Designing a minibinder against the mannose-specific PTS subunit IIAB

The target is the mannose-specific transporter subunit IIAB of the PTS system from Gammaproteobacteria, a machinery that brings sugars into the cell while phosphorylating them. The binder is a 70-residue minibinder built from three helices. Everything said here about structure and binding is computed, not measured in a laboratory.

Target sequence: MIGIIVVGHINFASGLRSAVEAIAGEQSCVEYIDFIPGMSTEQLEIHIRQAVEKCQTGEGVLVFTDVAGGSPCNRATAVMSDYSDMRVITGSNLPMIANACLERDATNLDELASLIVELGHHSIGLIDINNFVTEDKPNDMNDGL

Starting design: SLEEEIRRRLERLRELARELGDSPEVRGIVERMERRFERFVPRNPDAQTALKQALDVRIARFERRLERAR

Computed backbone of the complex, before any changes:
């Protein structure tokens, strides 16, 4: 089973945990790290290393971070340089993490990472109300109420 | 319905898998998507949405592989 780590600013990781569990059910080998006020970036790196060791099963670890160039991403990248079987994804959203939990048990680390990045891009979009409601419906839906 | 949308996507994925030659890898992907449908879809609307998203990506990948093989 590929290990999963979610790390981000403040309650990014803990906030997503409850939503991921609603979609995917209770999950083993998933660790959540909040980068909170008062935590140094060195402490954050230690927490990431501890999470890697905790959720490594021999099939590698996939890390999800909130924003590129943020401390969670930078420290996860630093940890990744010490592990051949660790990959880091940034710009993470709920569909990516939930689907990683559901797809990871019959794939390898690189294939999972590739799939989830593509799924992340696919999951982002501007909703066009005309495509959603334009199948010969009248204009009475424009009240915005 | 979302369940009907998922069934159509599963049927499409199976069709594409046959066109790709049903290698162990391709067959394994189809079987995983079918197992997710049977285990989770009737019980959880959010799991249905997640499965549809995964199917859309898997279908797109199979379509690209077929296009490259031509």
């Amino acid at each position: 089973m590929i290990g999963i780590i979610v790390v981000g600013h403040i309650n990014f990781a803990s906030g997503l945990r409850s939503a991921v569990e609603a979609i995917a059910g209770e999950q083993s080998c998933v660790e959540y790290i909040d980068f909170i006020p008062g935590m140094s970036t060195e402490q954050l790196e230690i927490h990431i290393r501890q999470a890697v060791e905790k959720c490594q099963t021999g099939e590698g670890v996939l890390v999800f971070t909130d924003v590129a160039g943020g401390s969670p991403c930078n420290r996860a990248t630093a940890v990744m340089s010490d592990y051949s079987d660790m990959r880091v994804i940034t710009g993470s959203n709920l569909p990516m993490i939930a689907n990683a939990c559901l797809e990871r048990d019959a794939t390898n680390l690189d294939e999972l990472a590739s799939l989830i990045v593509e799924l992340g891009h696919h999951s982002i979009g501007l909703i066009d109300i005309n495509n959603f409601v334009t199948e010969d419906k009248p204009n009475d839906m424009n009240d915005g109420l | 319905s979302l369940e009907e949308e998922i069934r159509r996507r599963l049927e499409r994925l199976r069709e594409l898998a046959r066109e790709l030659g049903d290698s162990p890898e391709v067959r394994g992907i189809v079987e995983r998507m079918e197992r997710r449908f049977e285990r989770f879809v009737p019980r959880n609307p959010d799991a249905q949405t997640a499965l549809k998203q995964a199917l859309d990506v898997r279908i797109a990948r199979f379509e690209r592989r077929l296009e490259r093989a031509r």

In its modelled pose, the starting design places helices 2 and 3 against a patch of the target that runs from N99 to H122. This patch mixes acids (E103, E111, E118) with nonpolar residues (L102, A106, L115, L119). The binder meets it with many arginines. On helix 2, R32 lies against the target's A106, while R36 hydrogen-bonds to N99, touches L102 and forms a salt bridge, a pairing of opposite charges, with E103. On helix 3, R58 pairs with E103 and lies along L115, R61 pairs with E118 and hydrogen-bonds to S114, and R64 also pairs with E118. Between these arginines, V57 rests on L115, E118, L119 and H122. Nearer the start of helix 3, A50 hydrogen-bonds to N99 through its own backbone, and N44, in the loop before that helix, reaches the backbone of A22. From here, each design changes one or two residues of the incumbent, the best design so far.

The first design carries two swaps, R32Q and R58L. It comes out behind in the prediction, and the incumbent stays. In the incumbent, R32 touches A106, and R58 both pairs with E103 and covers L115. The model settles on no clear placement for the new side chains, so their contacts can't be compared. A likely cost is charge: neither glutamine nor leucine can form a salt bridge with an acid such as E103. The two swaps come together, so neither can be blamed alone.

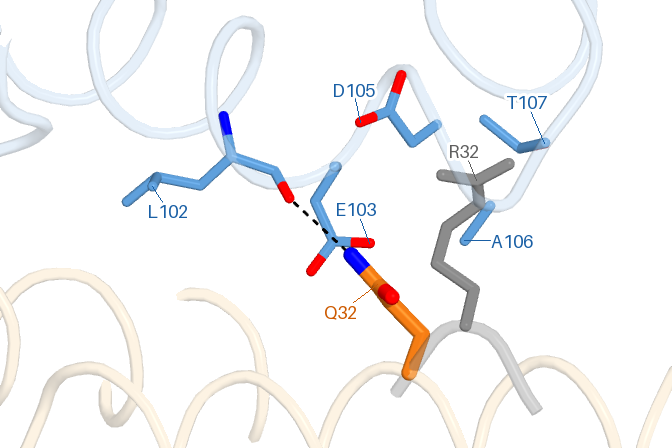
R32Q on the binder, old side chain in gray and new one in orange, near the target's L102, E103 and A106 in blue. The close-ups each come from a single predicted structure, whose polar contacts are dashed; the description keeps to bonds found in a majority of the models.

Next comes R32L on its own. It comes out level with the incumbent, which is kept. Leucine still touches A106 and now lies against E103 as well. Its nonpolar side chain probably suits the alanine but has nothing to offer the acid's charge, which would fit a result with no net change.

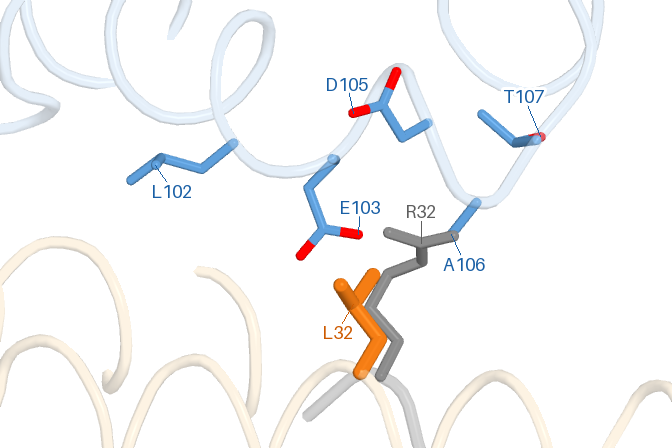
R32L on the binder, beside the target's E103 and A106.

Another pair follows, R32Y and R58A. This design is expected to reduce affinity by a wide margin and is dropped. Again the new side chains have no clear modelled placement. Alanine at 58 is short and uncharged, so it can't replace the arginine's pairing with E103, and that may be part of the loss. Tyrosine's share remains unknown.

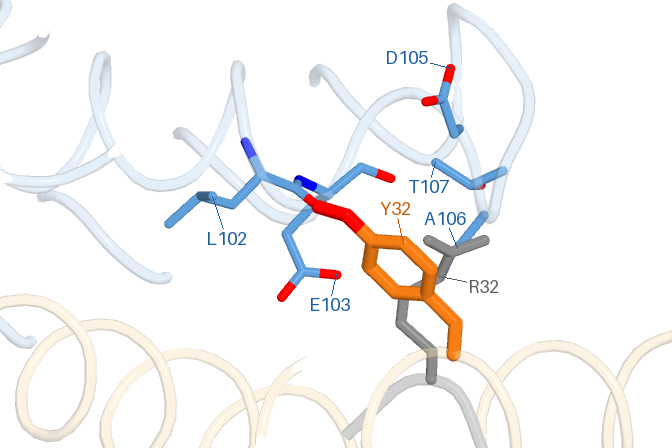
R32Y on the binder, with the target's L102, E103 and A106 around it.

The next design makes a single swap in the middle of helix 3, A54M. It comes out ahead in the prediction and becomes the incumbent. A54 is too small to do more than graze N99, E103 and L119. M54 rests firmly on all three and on L115 too, although V57 gives up its own contact with L115. The gain plausibly comes from a longer, nonpolar side chain covering more of the target's leucines. Because this swap is made alone, the predicted improvement belongs to it.

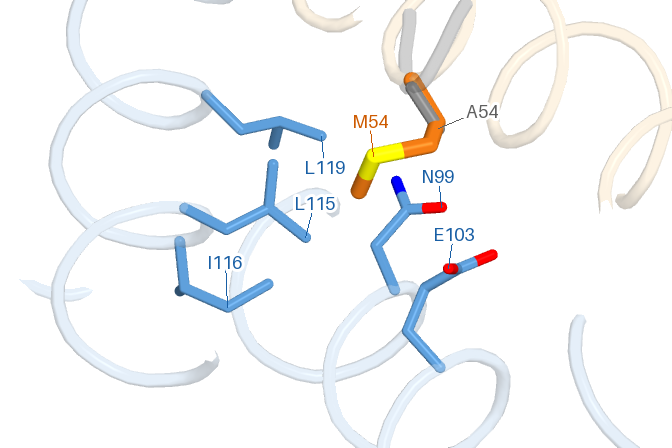
A54M on the binder, facing the target's N99, E103, L115 and L119.

Two arginines of helix 3 change together in the following design, R61H and R64F. It falls far behind in the prediction, so the incumbent remains. Both arginines pair with the target's E118, and R61 also hydrogen-bonds to S114 and lies on L115. The replacements have no clear placement in the model. Phenylalanine has no charge and histidine carries at most a weak one, so much of the attraction to E118 is probably lost. How the cost divides between the two positions can't be told.

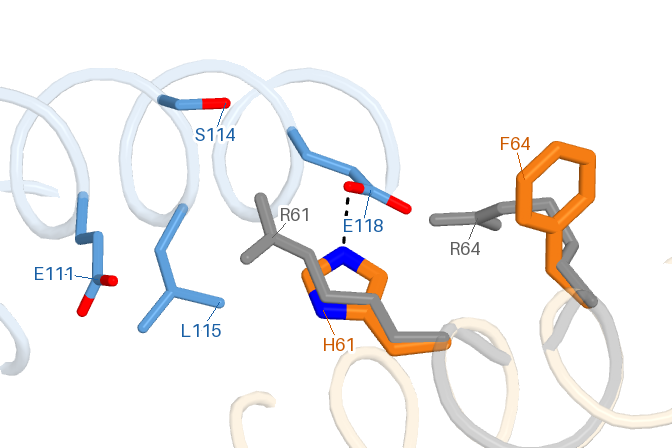
R61H and R64F on the binder, near the target's E111, S114, L115 and E118.

R32H and Q53L arrive together next. This design is expected to enhance affinity, and it becomes the incumbent. Before the change, R32 hydrogen-bonds to the backbone of L102, pairs with E103 and D105, and touches A106. H32 keeps the bond to L102 and the contact with A106, and hydrogen-bonds to E103, but gives up the salt bridges. On helix 3, Q53 touches only P95, whereas L53 reaches P95, L119, H122 and S123. Leucine's nonpolar surface seems a better match for P95 and L119 than glutamine's polar end. Still, the pair is tested as a pair, and neither swap can claim the gain.

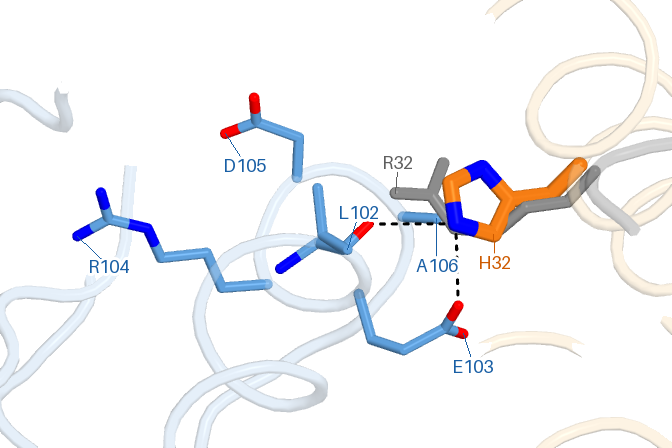
R32H on the binder, with the target's L102, E103, D105 and A106.

The next design combines H32Q with R61V. It is expected to reduce affinity greatly, and the incumbent holds. Q32 keeps the contact with A106 but loses both hydrogen bonds, to E103 and to the backbone of L102. At 61, the arginine pairs with E111 and E118, bonds to S114 and covers L115, while valine only grazes E118. A short, nonpolar side chain can't answer two acids, which probably accounts for part of the drop.

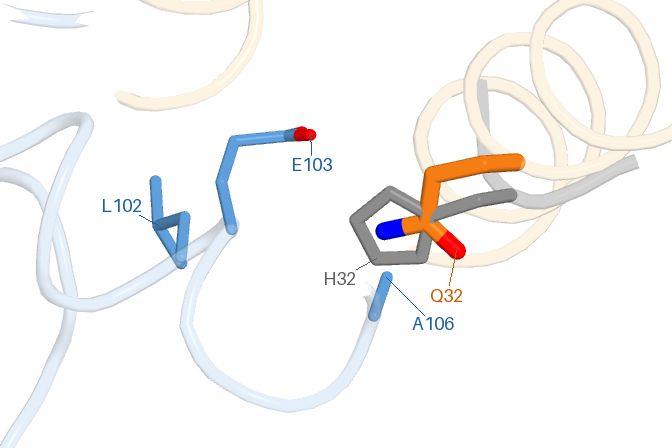
H32Q on the binder, next to the target's L102, E103 and A106.

A50V is tried alone. The prediction puts it level with the incumbent, and it isn't carried forward. V50 keeps the backbone hydrogen bond to N99 and adds contacts with I23 and N99, while N44 gains a bond to the backbone of I23. These additions look favorable, yet the prediction shows no benefit, and the contacts don't explain why.

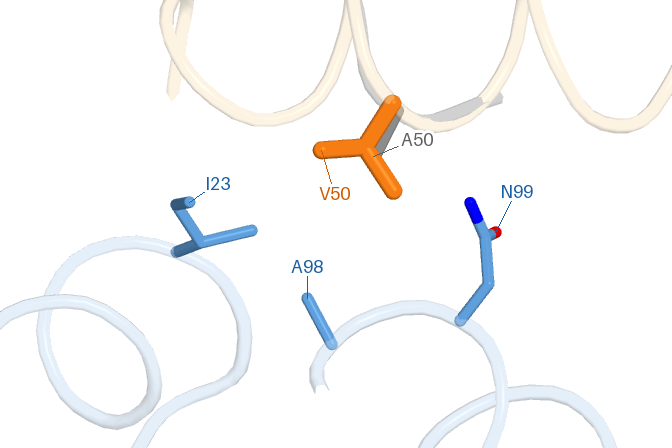
A50V on the binder, close to the target's I23 and N99.

M54L and R61V form the next design. It lands far behind the incumbent in the prediction and is set aside. L54 still rests on E103, L115 and L119 but no longer on N99. V61 again keeps only a slight contact with E118 in place of the arginine's salt bridges and hydrogen bonds. The loss of charge at 61 is the larger visible change, though leucine's part isn't separated from it.

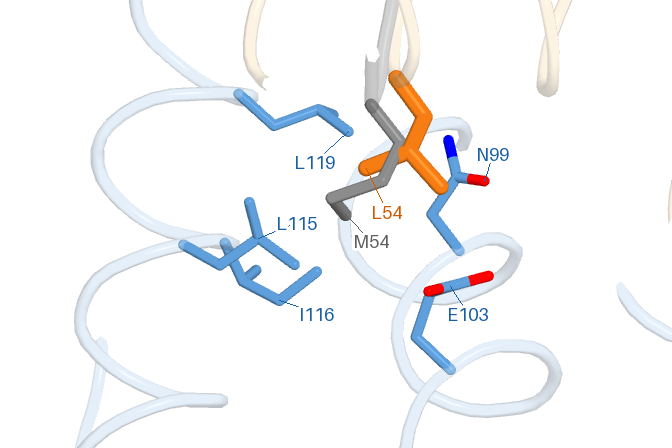
M54L on the binder, over the target's N99, E103, L115 and L119.

Attention moves to helix 1 with E5Q, a single swap. It makes no real difference in the prediction, and the incumbent is unchanged. Neither E5 nor Q5 holds a lasting contact with the target in these models, so a level result is what one would expect.

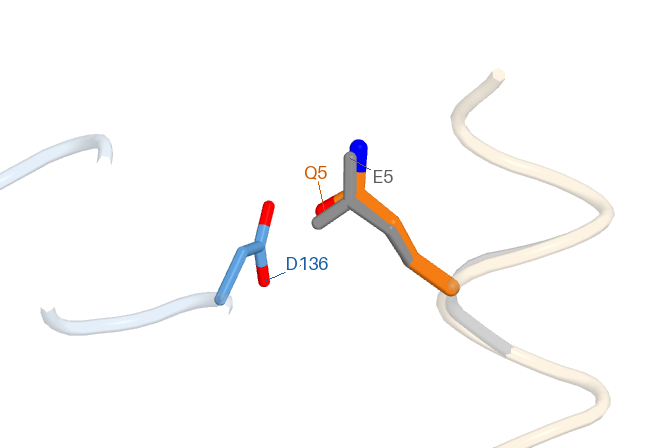
E5Q on the binder, with the earlier binder laid onto the new pose, near the target's D136.

V57W, also alone, comes next. It is expected to reduce affinity severely, and the incumbent stays. W57 touches everything V57 does, E118, L119 and H122, and adds L115. Elsewhere, however, H32 loses its bond to the backbone of L102, R58 its contact with L115, and R61 its bond to the backbone of S114. The large ring may crowd its neighbors, so that gaining a contact at one position costs several others.

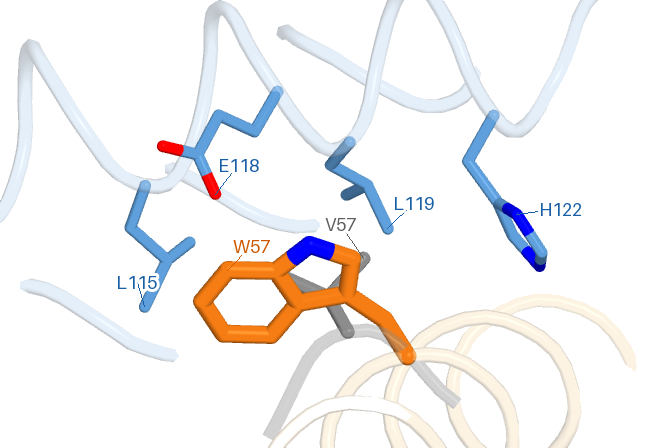
V57W on the binder, against the target's L115, E118, L119 and H122.

The following design pairs L51F with R61V. It comes out behind in the prediction and isn't kept. Position 51 has no lasting target contact before or after. V61 grazes L115 and E118, without the arginine's salt bridges or hydrogen bonds, while H32 gains a contact with E103. Lost charge at 61 is again the likeliest reason, but an effect of F51 within the binder can't be excluded.

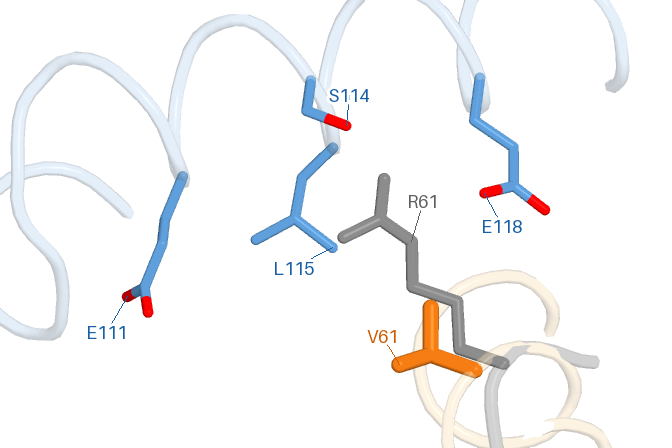
R61V on the binder, near the target's E111, S114, L115 and E118.

N44M and V57H are then made together. The design drops far below the incumbent in the prediction and is rejected. N44 bonds to the backbone of A22, which methionine's side chain is poorly suited to do. V57 sits on E118, L119 and H122, where a bulkier, more polar histidine may fit less well. Neither new side chain has a clear modelled placement, so both explanations are tentative.

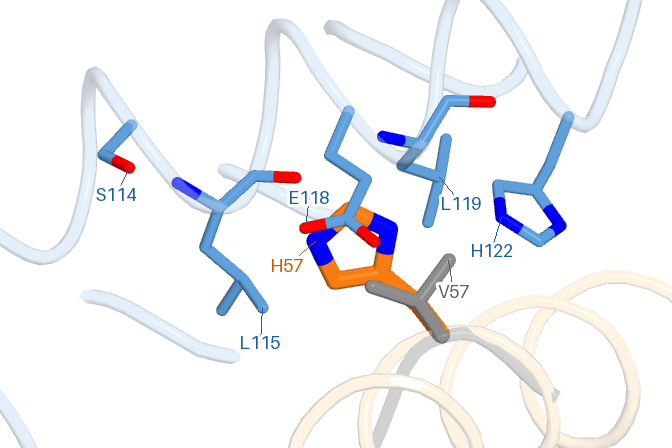
V57H on the binder, laid onto the earlier design's pose, near the target's L115, E118, L119 and H122.

D56S follows by itself. It comes out level in the prediction, and the incumbent continues. D56 only grazes H122, and S56 has no lasting contact at all. So little is at stake here that removing the charge hardly matters.

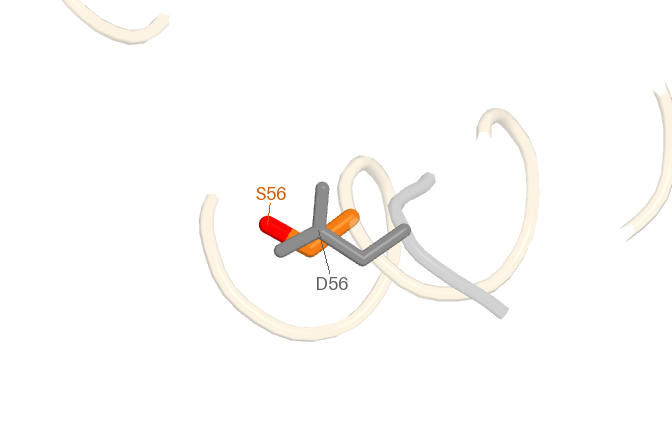
D56S on the binder, where no target residue is close enough to be drawn.

Now E5Q returns, joined by D46G at the start of helix 3. This design comes out ahead in the prediction and becomes the incumbent. Q5 now touches the target's E135. D46 rests on I23, while G46 only grazes I23 and L145, and N44 gains a bond to the backbone of I23. Removing a charged acid from beside a nonpolar isoleucine may help. Since E5Q alone comes out level, the gain seems to need D46G, but whether glycine would suffice without Q5 is untested.

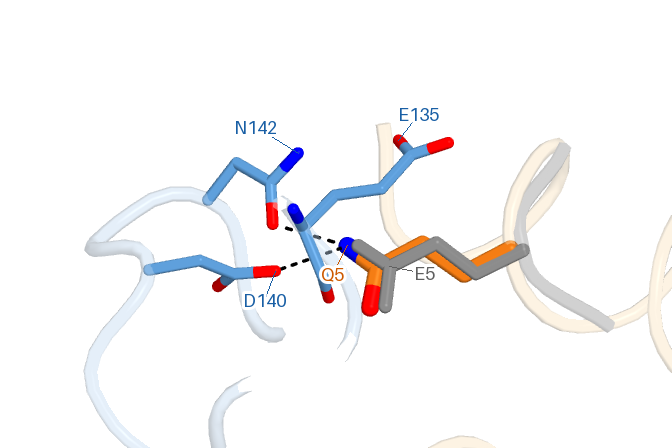
E5Q on the binder, near the target's E135, D140 and N142.

R36Q and R64F are combined next. The result is a large expected loss of affinity, and the incumbent stands. R36 bonds to N99, touches L102 and pairs with E103; Q36 bonds to E103 and to the backbone of L102, but without a charge. F64 has no lasting contact where R64 pairs with E118. H32 and R61 also lose their bonds to the backbones of L102 and S114. Two salt bridges to acids disappear at once, a plausible cause of the drop.

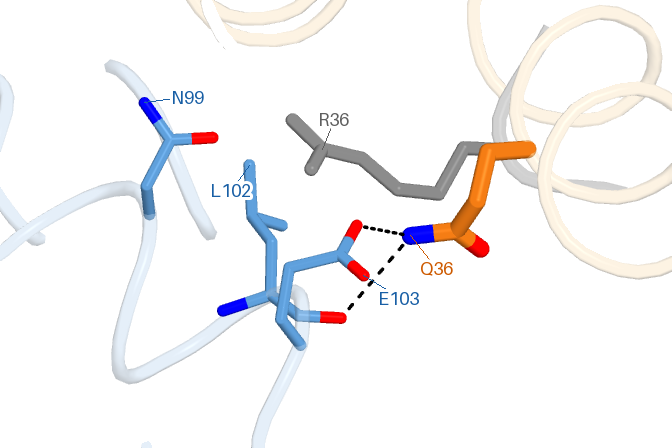
R36Q on the binder, facing the target's N99, L102 and E103.

The last design joins M33F with R64E. It comes out behind in the prediction, so the incumbent is final. F33 rests on E103, which M33 only grazes. E64 has no lasting contact, and its negative charge can't pair with E118 as the arginine does. R58 shifts its salt bridge from E103 to E111, and H32 and N44 lose bonds to the backbones of L102 and I23. The lost pairing at 64 is a likely contributor, though F33 may also matter.

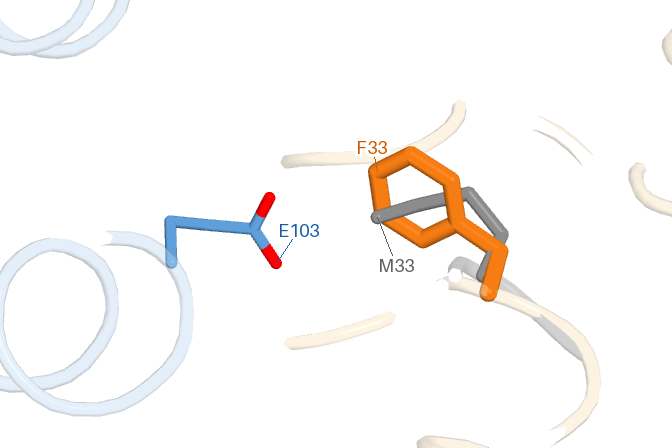
M33F on the binder, beside the target's E103.

The overall best is therefore the design carrying A54M, R32H, Q53L, E5Q and D46G, predicted to bind far better than the start.

Final design: SLEEQIRRRLERLRELARELGDSPEVRGIVEHMERRFERFVPRNPGAQTALKLMLDVRIARFERRLERAR

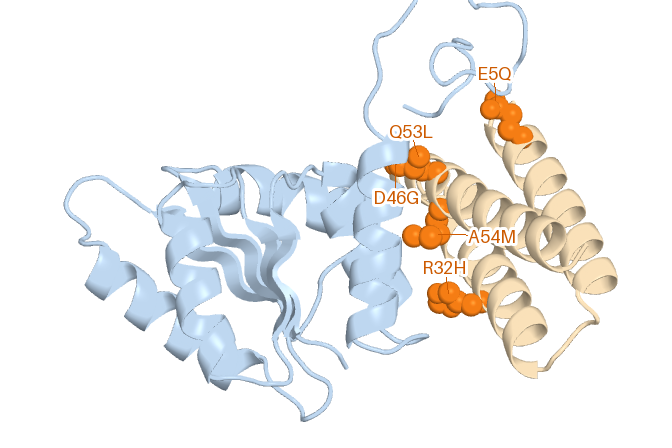
The whole final complex, with the target in pale blue, the binder in pale orange and the side chains that differ from the start as orange spheres.

Taken together, the predictions favor a binder that answers this target's acids with positive charge and its leucines with fitted nonpolar side chains. Arginines at 36, 58, 61 and 64 face E103 and E118, and every design that replaces one of them comes out behind. Each of those designs carries a second swap, so the cost of any single arginine remains uncertain, but the safest course is to keep all four and to avoid nonpolar or acidic replacements.

Between the arginines, 54 favors a long, flexible, nonpolar side chain: methionine helps there on its own. Position 57 favors a small one such as valine, since tryptophan alone is costly and histidine fares badly alongside N44M. Leucine at 53 and histidine at 32 are supported only as a pair. At 32, leucine in place of the original arginine changes nothing, and glutamine and tyrosine appear only in losing pairs.

Near A22 and I23, it seems best to keep N44 and to avoid an acid at 46, though glycine's benefit is seen only together with Q5. Positions 5, 50 and 56 tolerate the single swaps tried, so they offer little by themselves. The broader lesson is that an added contact is no guarantee: V57W gains one and is still predicted to bind far worse.